Side-chain swaps in a minibinder against a short chain dehydrogenase

The target is a short chain dehydrogenase from leotiomyceta.

Target sequence: MSSSKSIRFDNRVAIVTGSGRGLGRQHALLLGALGASVVVNSTTSTTAQATADDIIKAGGKATICVGSVSDESVAQALIQTAIDTFGRIDIIINNAGTFDPKPFEQTTVTDLRDMLSVHVEGSYNLTHAAWPHMQKQKYGRIVMITSHTIFGMAGSAAYAAAKLALVGMAKTLAIEGEPHGILVNSVATTAFTDAVQKNTPDAGMQAFMKANLPAEDPARAVIWLAHEDCKANGEVIGAQGRVVSRIFLAETKGFQGSREGQWGVENVRDSWSQVVDEKDYVVPANTNELGGLLFKRLASQA

Starting binder sequence: MSYAEWLYNQMSEETKEAIREFNAAFGLNSRKDILLMALVFQFIFLMGSVGDNDPDEVSEMFERELR

This is the structural model for those sequences.
């Protein structure tokens, strides 16, 4: 008879943006099933209500707040809805977003601005609105939904830029939030959603993909990062179905030029094999740690 | 050329082979089937990190990108 502790969110209040369909819906459903009170968000009332109804039908607690987080007033309304309905705000899942893949030369600055507006400003708006409440509570969990396109994918320049911007914001807010009990992480999620399934023509392939990459599976990683027992902070986690991994920024040890000689572009060219040598690298937790490593290198030259 | 063809041509030979091998397991060996799978390959990463997309709008994107 195991007495292992199960994961629960009793008495926690969560907002999940873009939770009328797809992975956002799965995050909301899982939070509700595990005891959280959930504010469901969509730009479409019908889909938000459907997700909230399914949480309630399963015995959970949910309400809706309709609008786009790219509008700051919607972010304020989301926080106010959580406070008015459930009395607090503990968990933010910044999942709302959009995409429009095309070759770079066919993009416009408007395409870029629209991408930044929904993904980056939307996540900023809601997180910023939640922040004073979480500071006062000395508790918060914020998850930025990023993407494996931060490795680079043809046709995704504006999307990938927006998704990587979330990682930088999350790492900075992880530092600033830590003294207040606010933890901030990112998850890159991959799944075979209903919308992609509808466009996959072969029934056998559909069945295989749904069995192996269901939208429910990456939700477990996202929701773990939202839990009070998870101590991760400033991390980037990959969740490709049930493949859960850490994505991290590394810098090679590289080449350090001597102070006793010429320092020109040729020195960099001639040292290039050392500059790119991946045998030795560091994974600094933040910029200050990297600066400390630099000062250690400089001090050893003295 | 269609967007799907452009996308597939950006992929490495290793990635192209992986798509062809995966498709072959389902008997989907035509050029159209390969290009459709290149779109599916891209969209599982894009859709996996995006929320509340209307399936009909996604279908319109697929149809456009194959033209």
């Amino acid at each position: 008879m195991s007495s292992s502790k199960s994961i629960r969110f009793d008495n926690r209040v969560a907002i999940v943006t873009g939770s009328g369909r797809g992975l956002g819906r799965q995050h909301a459903l899982l939070l509700g099933a595990l005891g959280a009170s959930v504010v469901v968000n969509s730009t479409t009332s019908t889909t938000a209500q459907a997700t909230a109804d399914d949480i309630i039908k399963a015995g959970g607690k949910a309400t809706i707040c309709v609008g786009s987080v790219s509008d700051e007033s919607v972010a304020q309304a989301l926080i106010q809805t959580a406070i008015d309905t459930f009395g607090r705000i503990d968990i933010i899942i910044n999942n709302a977003g959009t995409f429009d893949p095309k070759p770079f030369e066919q993009t416009t600055v408007t395409d870029l601005r629209d991408m930044l507006s929904v993904h980056v400003e939307g996540s900023y708006n809601l997180t910023h609105a939640a922040w004073p409440h979480m500071q006062k509570q000395k508790y918060g969990r914020i998850v930025m939904i990023t993407s494996h396109t931060i490795f680079g994918m043809a046709g995704s320049a504006a999307y990938a830029a927006a998704k990587l911007a979330l990682v930088g914001m999350a790492k900075t807010l992880a530092i600033e939030g830590e003294p207040h009990g606010i933890l901030v992480n990112s998850v890159a999620t991959t799944a075979f959603t209903d919308a992609v399934q509808k466009n996959t023509p072969d029934a056998g392939m559909q069945a295989f993909m749904k069995a192996n990459l269901p939208a429910e599976d990456p939700a477990r990683a996202v929701i773990w990062l939202a839990h009070e027992d998870c101590k991760a902070n400033g991390e980037v986690i990959g969740a490709q179905g049930r493949v859960v991994s850490r994505i991290f920024l590394a810098e090679t040890k590289g080449f350090q030029g001597s102070r006793e000689g010429q320092w020109g572009v040729e020195n960099v060219r001639d040292s290039w094999s050392q500059v790119v040598d991946e045998k030795d690298y560091v994974v600094p937790a933040n910029t200050n740690e990297l600066g400390g490593l630099l000062f250690k290198r400089l001090a050893s030259q003295a | 050329m269609s967007y799907a063809e452009w996308l597939y041509n950006q992929m490495s030979e290793e990635t192209k082979e992986a798509i062809r091998e995966f498709n072959a397991a389902f008997g989907l060996n035509s050029r159209k089937d390969i290009l459709l799978m290149a779109l599916v390959f891209q969209f599982i990463f894009l859709m996996g990190s995006v929320g509340d997309n209307d399936p009909d709008e996604v279908s319109e994107m697929f149809e456009r990108e194959l033209r």

All structures and outcomes described here are computed predictions, and none has been measured.

The first mutant, M47V, changes a binder methionine that lies against target F99, A195 and V196. Predicted affinity is essentially unchanged, and the starting design remains the baseline. Valine keeps target F99 and V196 and trades A195 for T193, so a shorter nonpolar side chain seems sufficient.

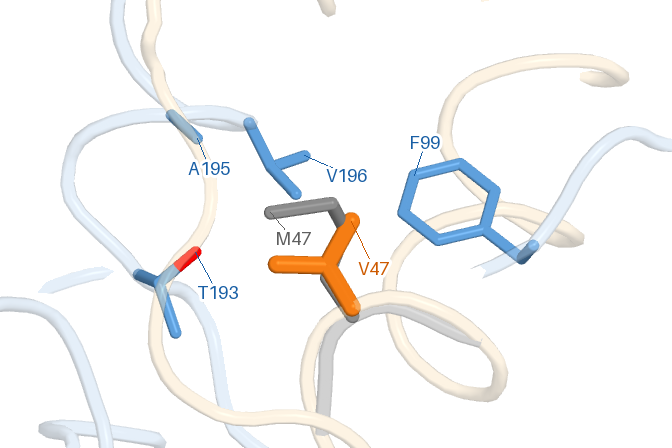
Binder swap M47V, with the old side chain in gray, the new in orange and target F99, T193, A195 and V196 in blue. Throughout, dashed lines are the polar contacts of just the one model drawn; the text goes by what most predictions agree on, which may be fewer bonds.

In Y3W+F26Q, the original tyrosine touches target P101, K102 and P103, and the phenylalanine covers G204, M205 and F208. The mutant comes out far behind in the prediction. Tryptophan shifts toward target A154 and G155, binder W6 and L7 lose contacts, and glutamine only grazes target G204. Either crowding around the binder's first helix or the loss of aromatic packing could be responsible.

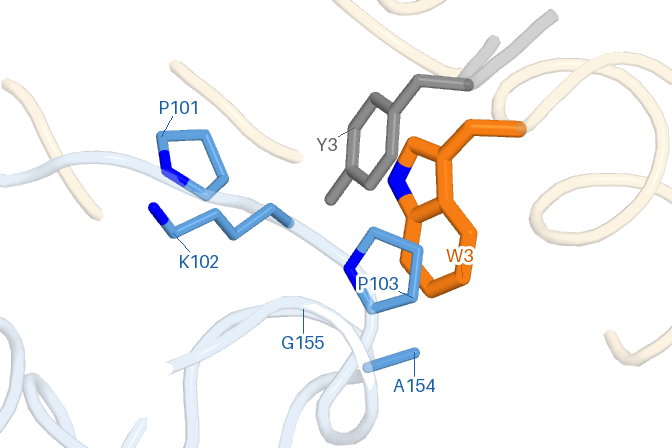
Y3W beside target P101, K102, P103, A154 and G155.

V40M+S49L alters a valine in marginal contact with target F192, V196 and T200, and a serine hydrogen-bonded to target T146, T189 and K163. Computed binding goes down. Methionine settles against target V196 and T200, while leucine meets I145, Y159 and their neighbours without the serine's bonds. The lost bonds may outweigh the added packing.

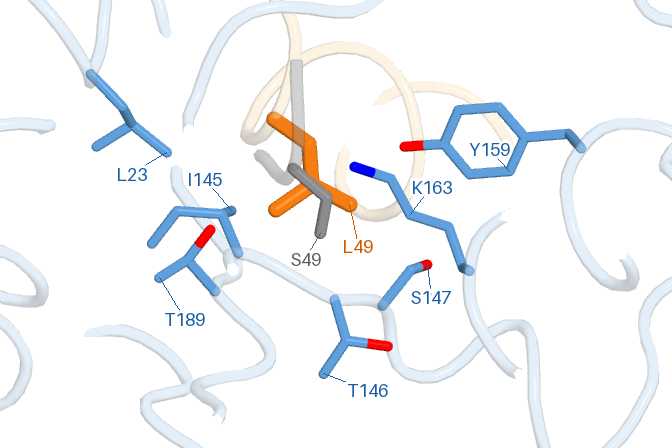
S49L among target I145, T146, Y159, K163 and T189.

F45I+S59D replaces a ring resting on target H148, M153 and T190, and a serine bonded to target N199. It ranks level with the baseline and is not kept. Isoleucine retains only target M153, whereas aspartate keeps the N199 bond and adds a salt bridge to K198. A loss and a gain may cancel, or neither may matter much.

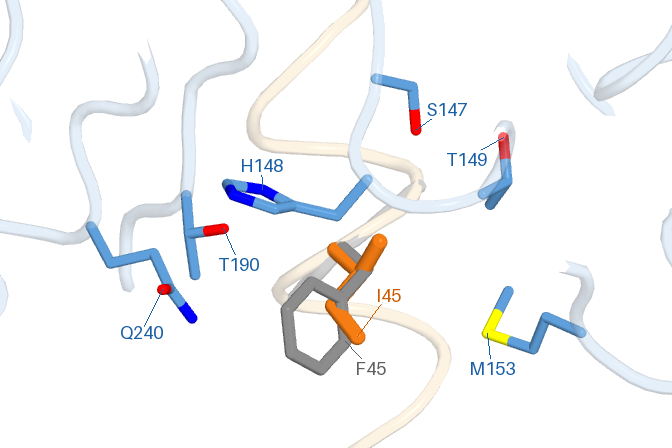
F45I with target H148, M153 and T190.

Y3F+F45K revisits the tyrosine beside target P101 to P103 and the ring beside H148, M153 and T190. Predicted affinity decreases. The new phenylalanine preserves the tyrosine's contacts, while lysine hydrogen-bonds to target T190 and Q240 but leaves H148 and M153. Partly burying a charge is a plausible cost, although the swap is not tested alone.

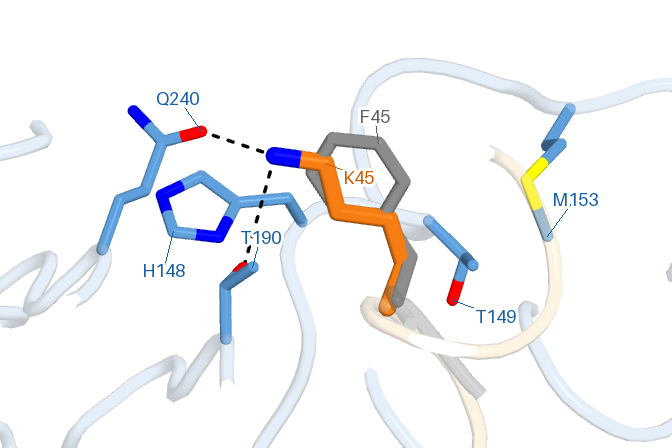
F45K with target H148, M153, T190 and Q240.

N53Y changes a loop asparagine that only brushes target R21 and F99. This mutant comes out ahead in the prediction and becomes the baseline. Tyrosine lies against target R21, G22 and A195, hydrogen-bonding to D194 and the G22 backbone, while its own backbone bonds to R21. A ring with a polar tip probably suits a site that offers both surface to cover and bonding partners.

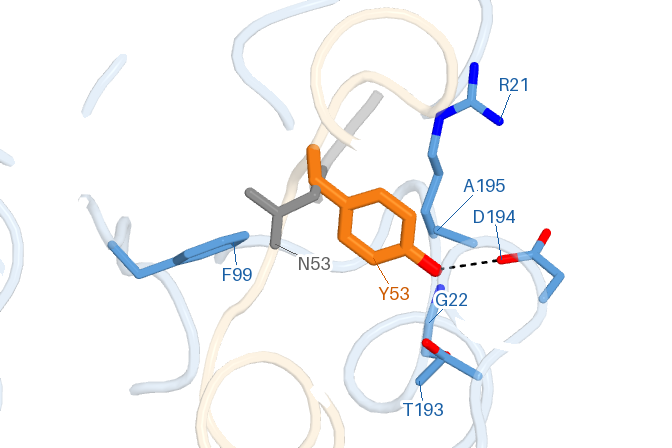
N53Y near target R21, G22, F99, D194 and A195.

On that background, L46K replaces a third-helix leucine set against target F99, P101 and Y159. The mutant ranks lower. Lysine bonds to target S156 but gives up P101, and binder Q42 loses its bond to target A154. The new bond probably cannot repay the cost of stripping water from a charge among aromatic rings.

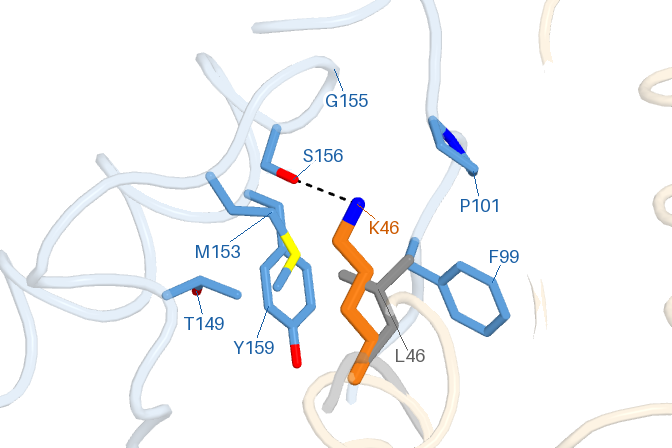
L46K among target F99, P101, S156 and Y159.

F26I+L46W changes the same leucine along with the phenylalanine over target G204, M205 and F208. Computed binding goes down for the pair. Tryptophan keeps the leucine's partners and adds target M153 and S156, but isoleucine holds only M205, and binder L7, F22 and F43 each give up a partner. The smaller residue may pack too little, or the larger may displace its neighbours.

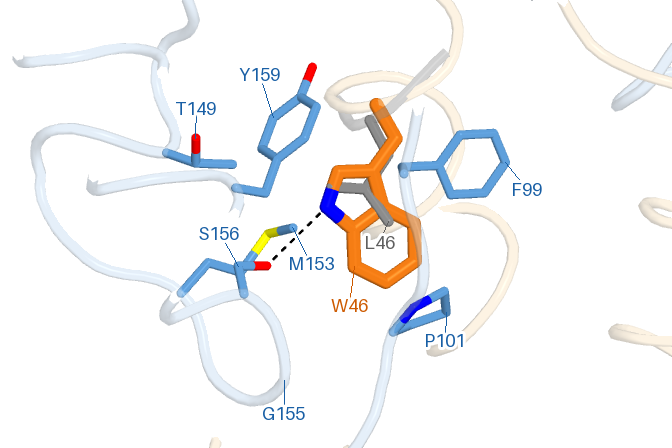
L46W among target F99, P101, M153, S156 and Y159.

S49Q alters only the serine bonded to target T146, T189 and K163. The result is a decrease in predicted affinity. Glutamine touches target I145 and S147 but bonds only to the T189 backbone, and binder Y53 loses its bonds to target G22 and D194. Together with the earlier leucine, this suggests that the site prefers a small hydroxyl side chain.

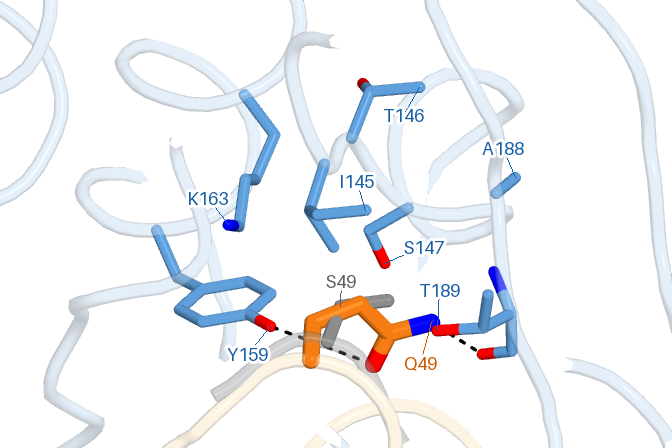
S49Q with target I145, T146, S147, K163 and T189.

In N23L+Q42M, the asparagine scarcely reaches target M205, while the glutamine touches M153 and bonds to the A154 backbone. The mutant falls behind in the prediction. Leucine now meets target M205 and methionine contacts P101, M153 and G155, but the A154 bond disappears, as do some contacts of binder L7, L28 and Y53. Extra nonpolar surface apparently fails to compensate.

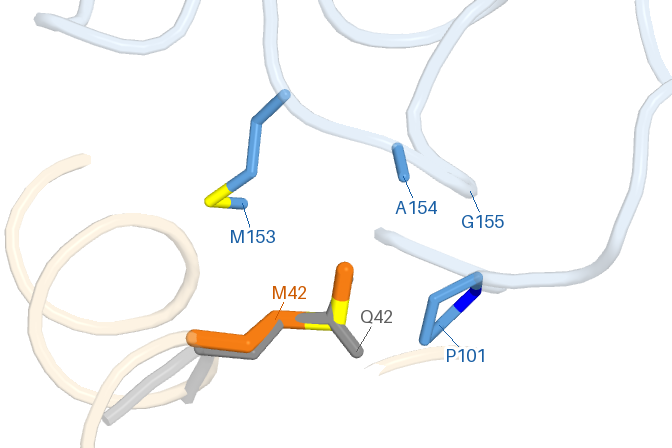
Q42M beside target P101, M153, A154 and G155.

M37F substitutes a ring for a methionine leaning on target M205. Computed binding holds steady, and the baseline keeps methionine. Both the phenylalanine and binder V40 gain contact with target M209, so the contacts alone do not explain the lack of change.

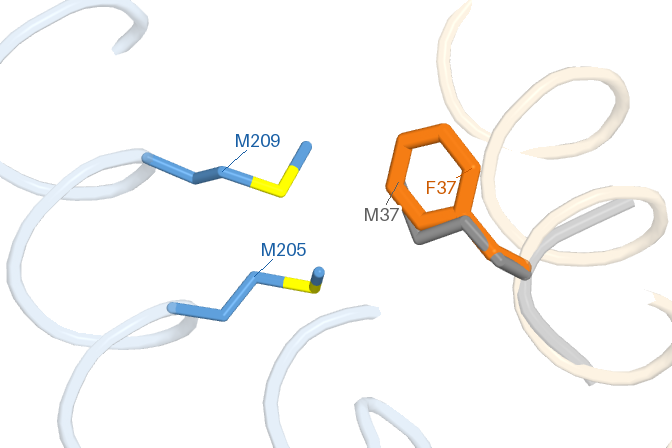
M37F beside target M205 and M209.

G48Y adds a side chain to a third-helix glycine whose backbone bonds to target T189. Predicted affinity decreases sharply. Tyrosine finds no stable partner, the backbone bond is lost, and neighbouring binder M47 and S49 lose contacts. Glycine probably permits a close approach that leaves no room for a ring.

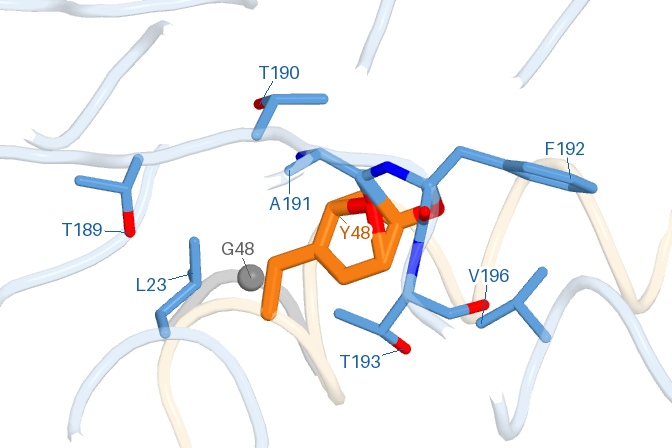
G48Y near target L23, T189, T190, A191 and F192.

V58D changes a fourth-helix valine resting on target A195. It ranks far lower than the baseline. Aspartate still touches that alanine, but binder S49 loses its hold on target S147 and T189. An unpaired charge in a nonpolar contact is the likely problem, perhaps shifting how the binder sits.

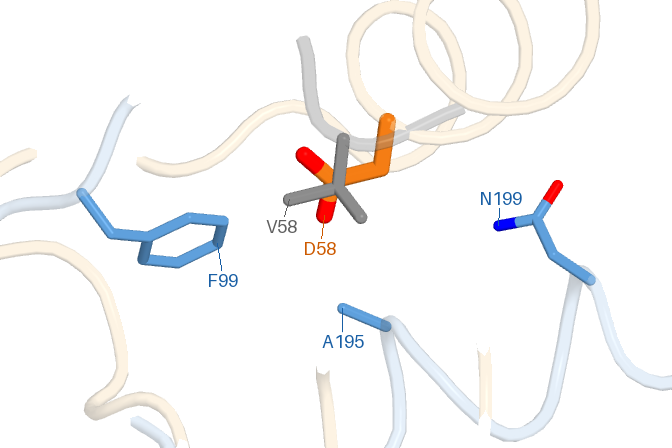
V58D with target F99, A195 and N199.

L36R+E65Q replaces a leucine against target P201 and a glutamate that skims target P101. Computed binding goes up, and both swaps join the baseline. Arginine keeps target P201 and bonds to the N199 backbone, while glutamine stays peripheral. Binder V40 and M61 also pick up target M209 and P101, respectively. The new bond is a plausible cause, but both swaps make the binder more positive, and neither is tested alone.

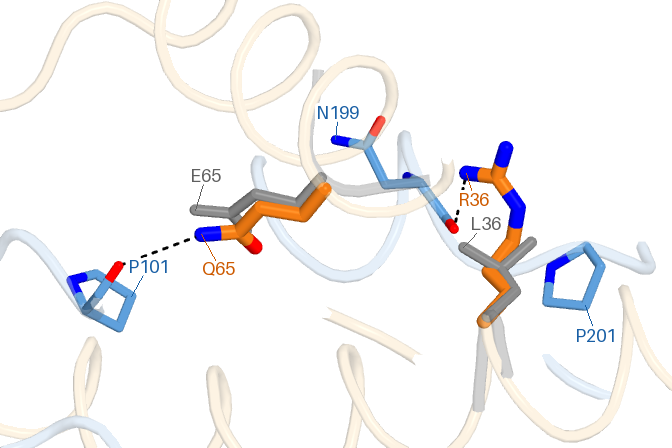
L36R+E65Q with target P101, N199 and P201.

F43K exchanges a third-helix ring lying on target F99 and P101. The mutant comes out about even in the prediction and is not carried forward. Lysine makes only glancing contact with target P101 and V196, and binder V40 loses target M209. The ring seems to contribute less than its contacts suggest.

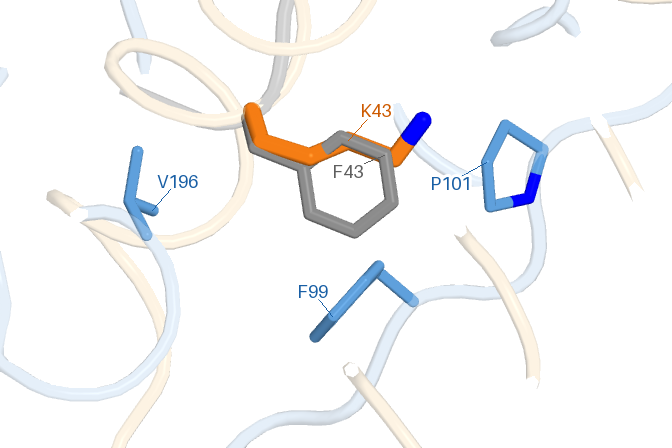
F43K near target F99, P101 and V196.

The best design overall is N53Y+L36R+E65Q, which ranks far higher than the start and has a confidently predicted interface.

Final binder sequence: MSYAEWLYNQMSEETKEAIREFNAAFGLNSRKDILRMALVFQFIFLMGSVGDYDPDEVSEMFERQLR

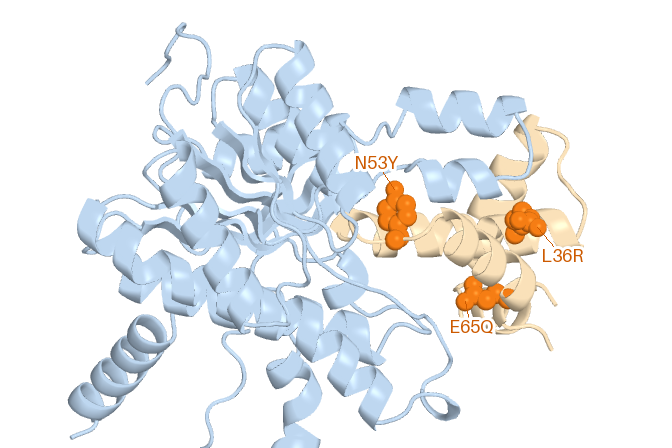
The final complex, with the target in pale blue, the binder in pale orange and binder R36, Y53 and Q65 as orange spheres.

The predictions favor a binder whose third helix approaches target T189 closely, with glycine at binder position 48 and serine at 49, although that serine is not among the final model's clear contacts. They favor nonpolar residues at binder 46, against target F99, P101 and Y159, and at binder 58, against target A195. Tyrosine suits binder 53, where it links target R21 and G22 to D194, and arginine at binder 36 is favored together with glutamine at 65. Paired swaps give weaker support for keeping binder Y3, F26 and Q42, while positions 37, 43 and 47 tolerate the swaps tried.

The changes to avoid are bulk at binder 48 or 49 and charge at 46, 58 and possibly 45. In these models, new contacts tend not to help when they come at the expense of existing hydrogen bonds to the target backbone.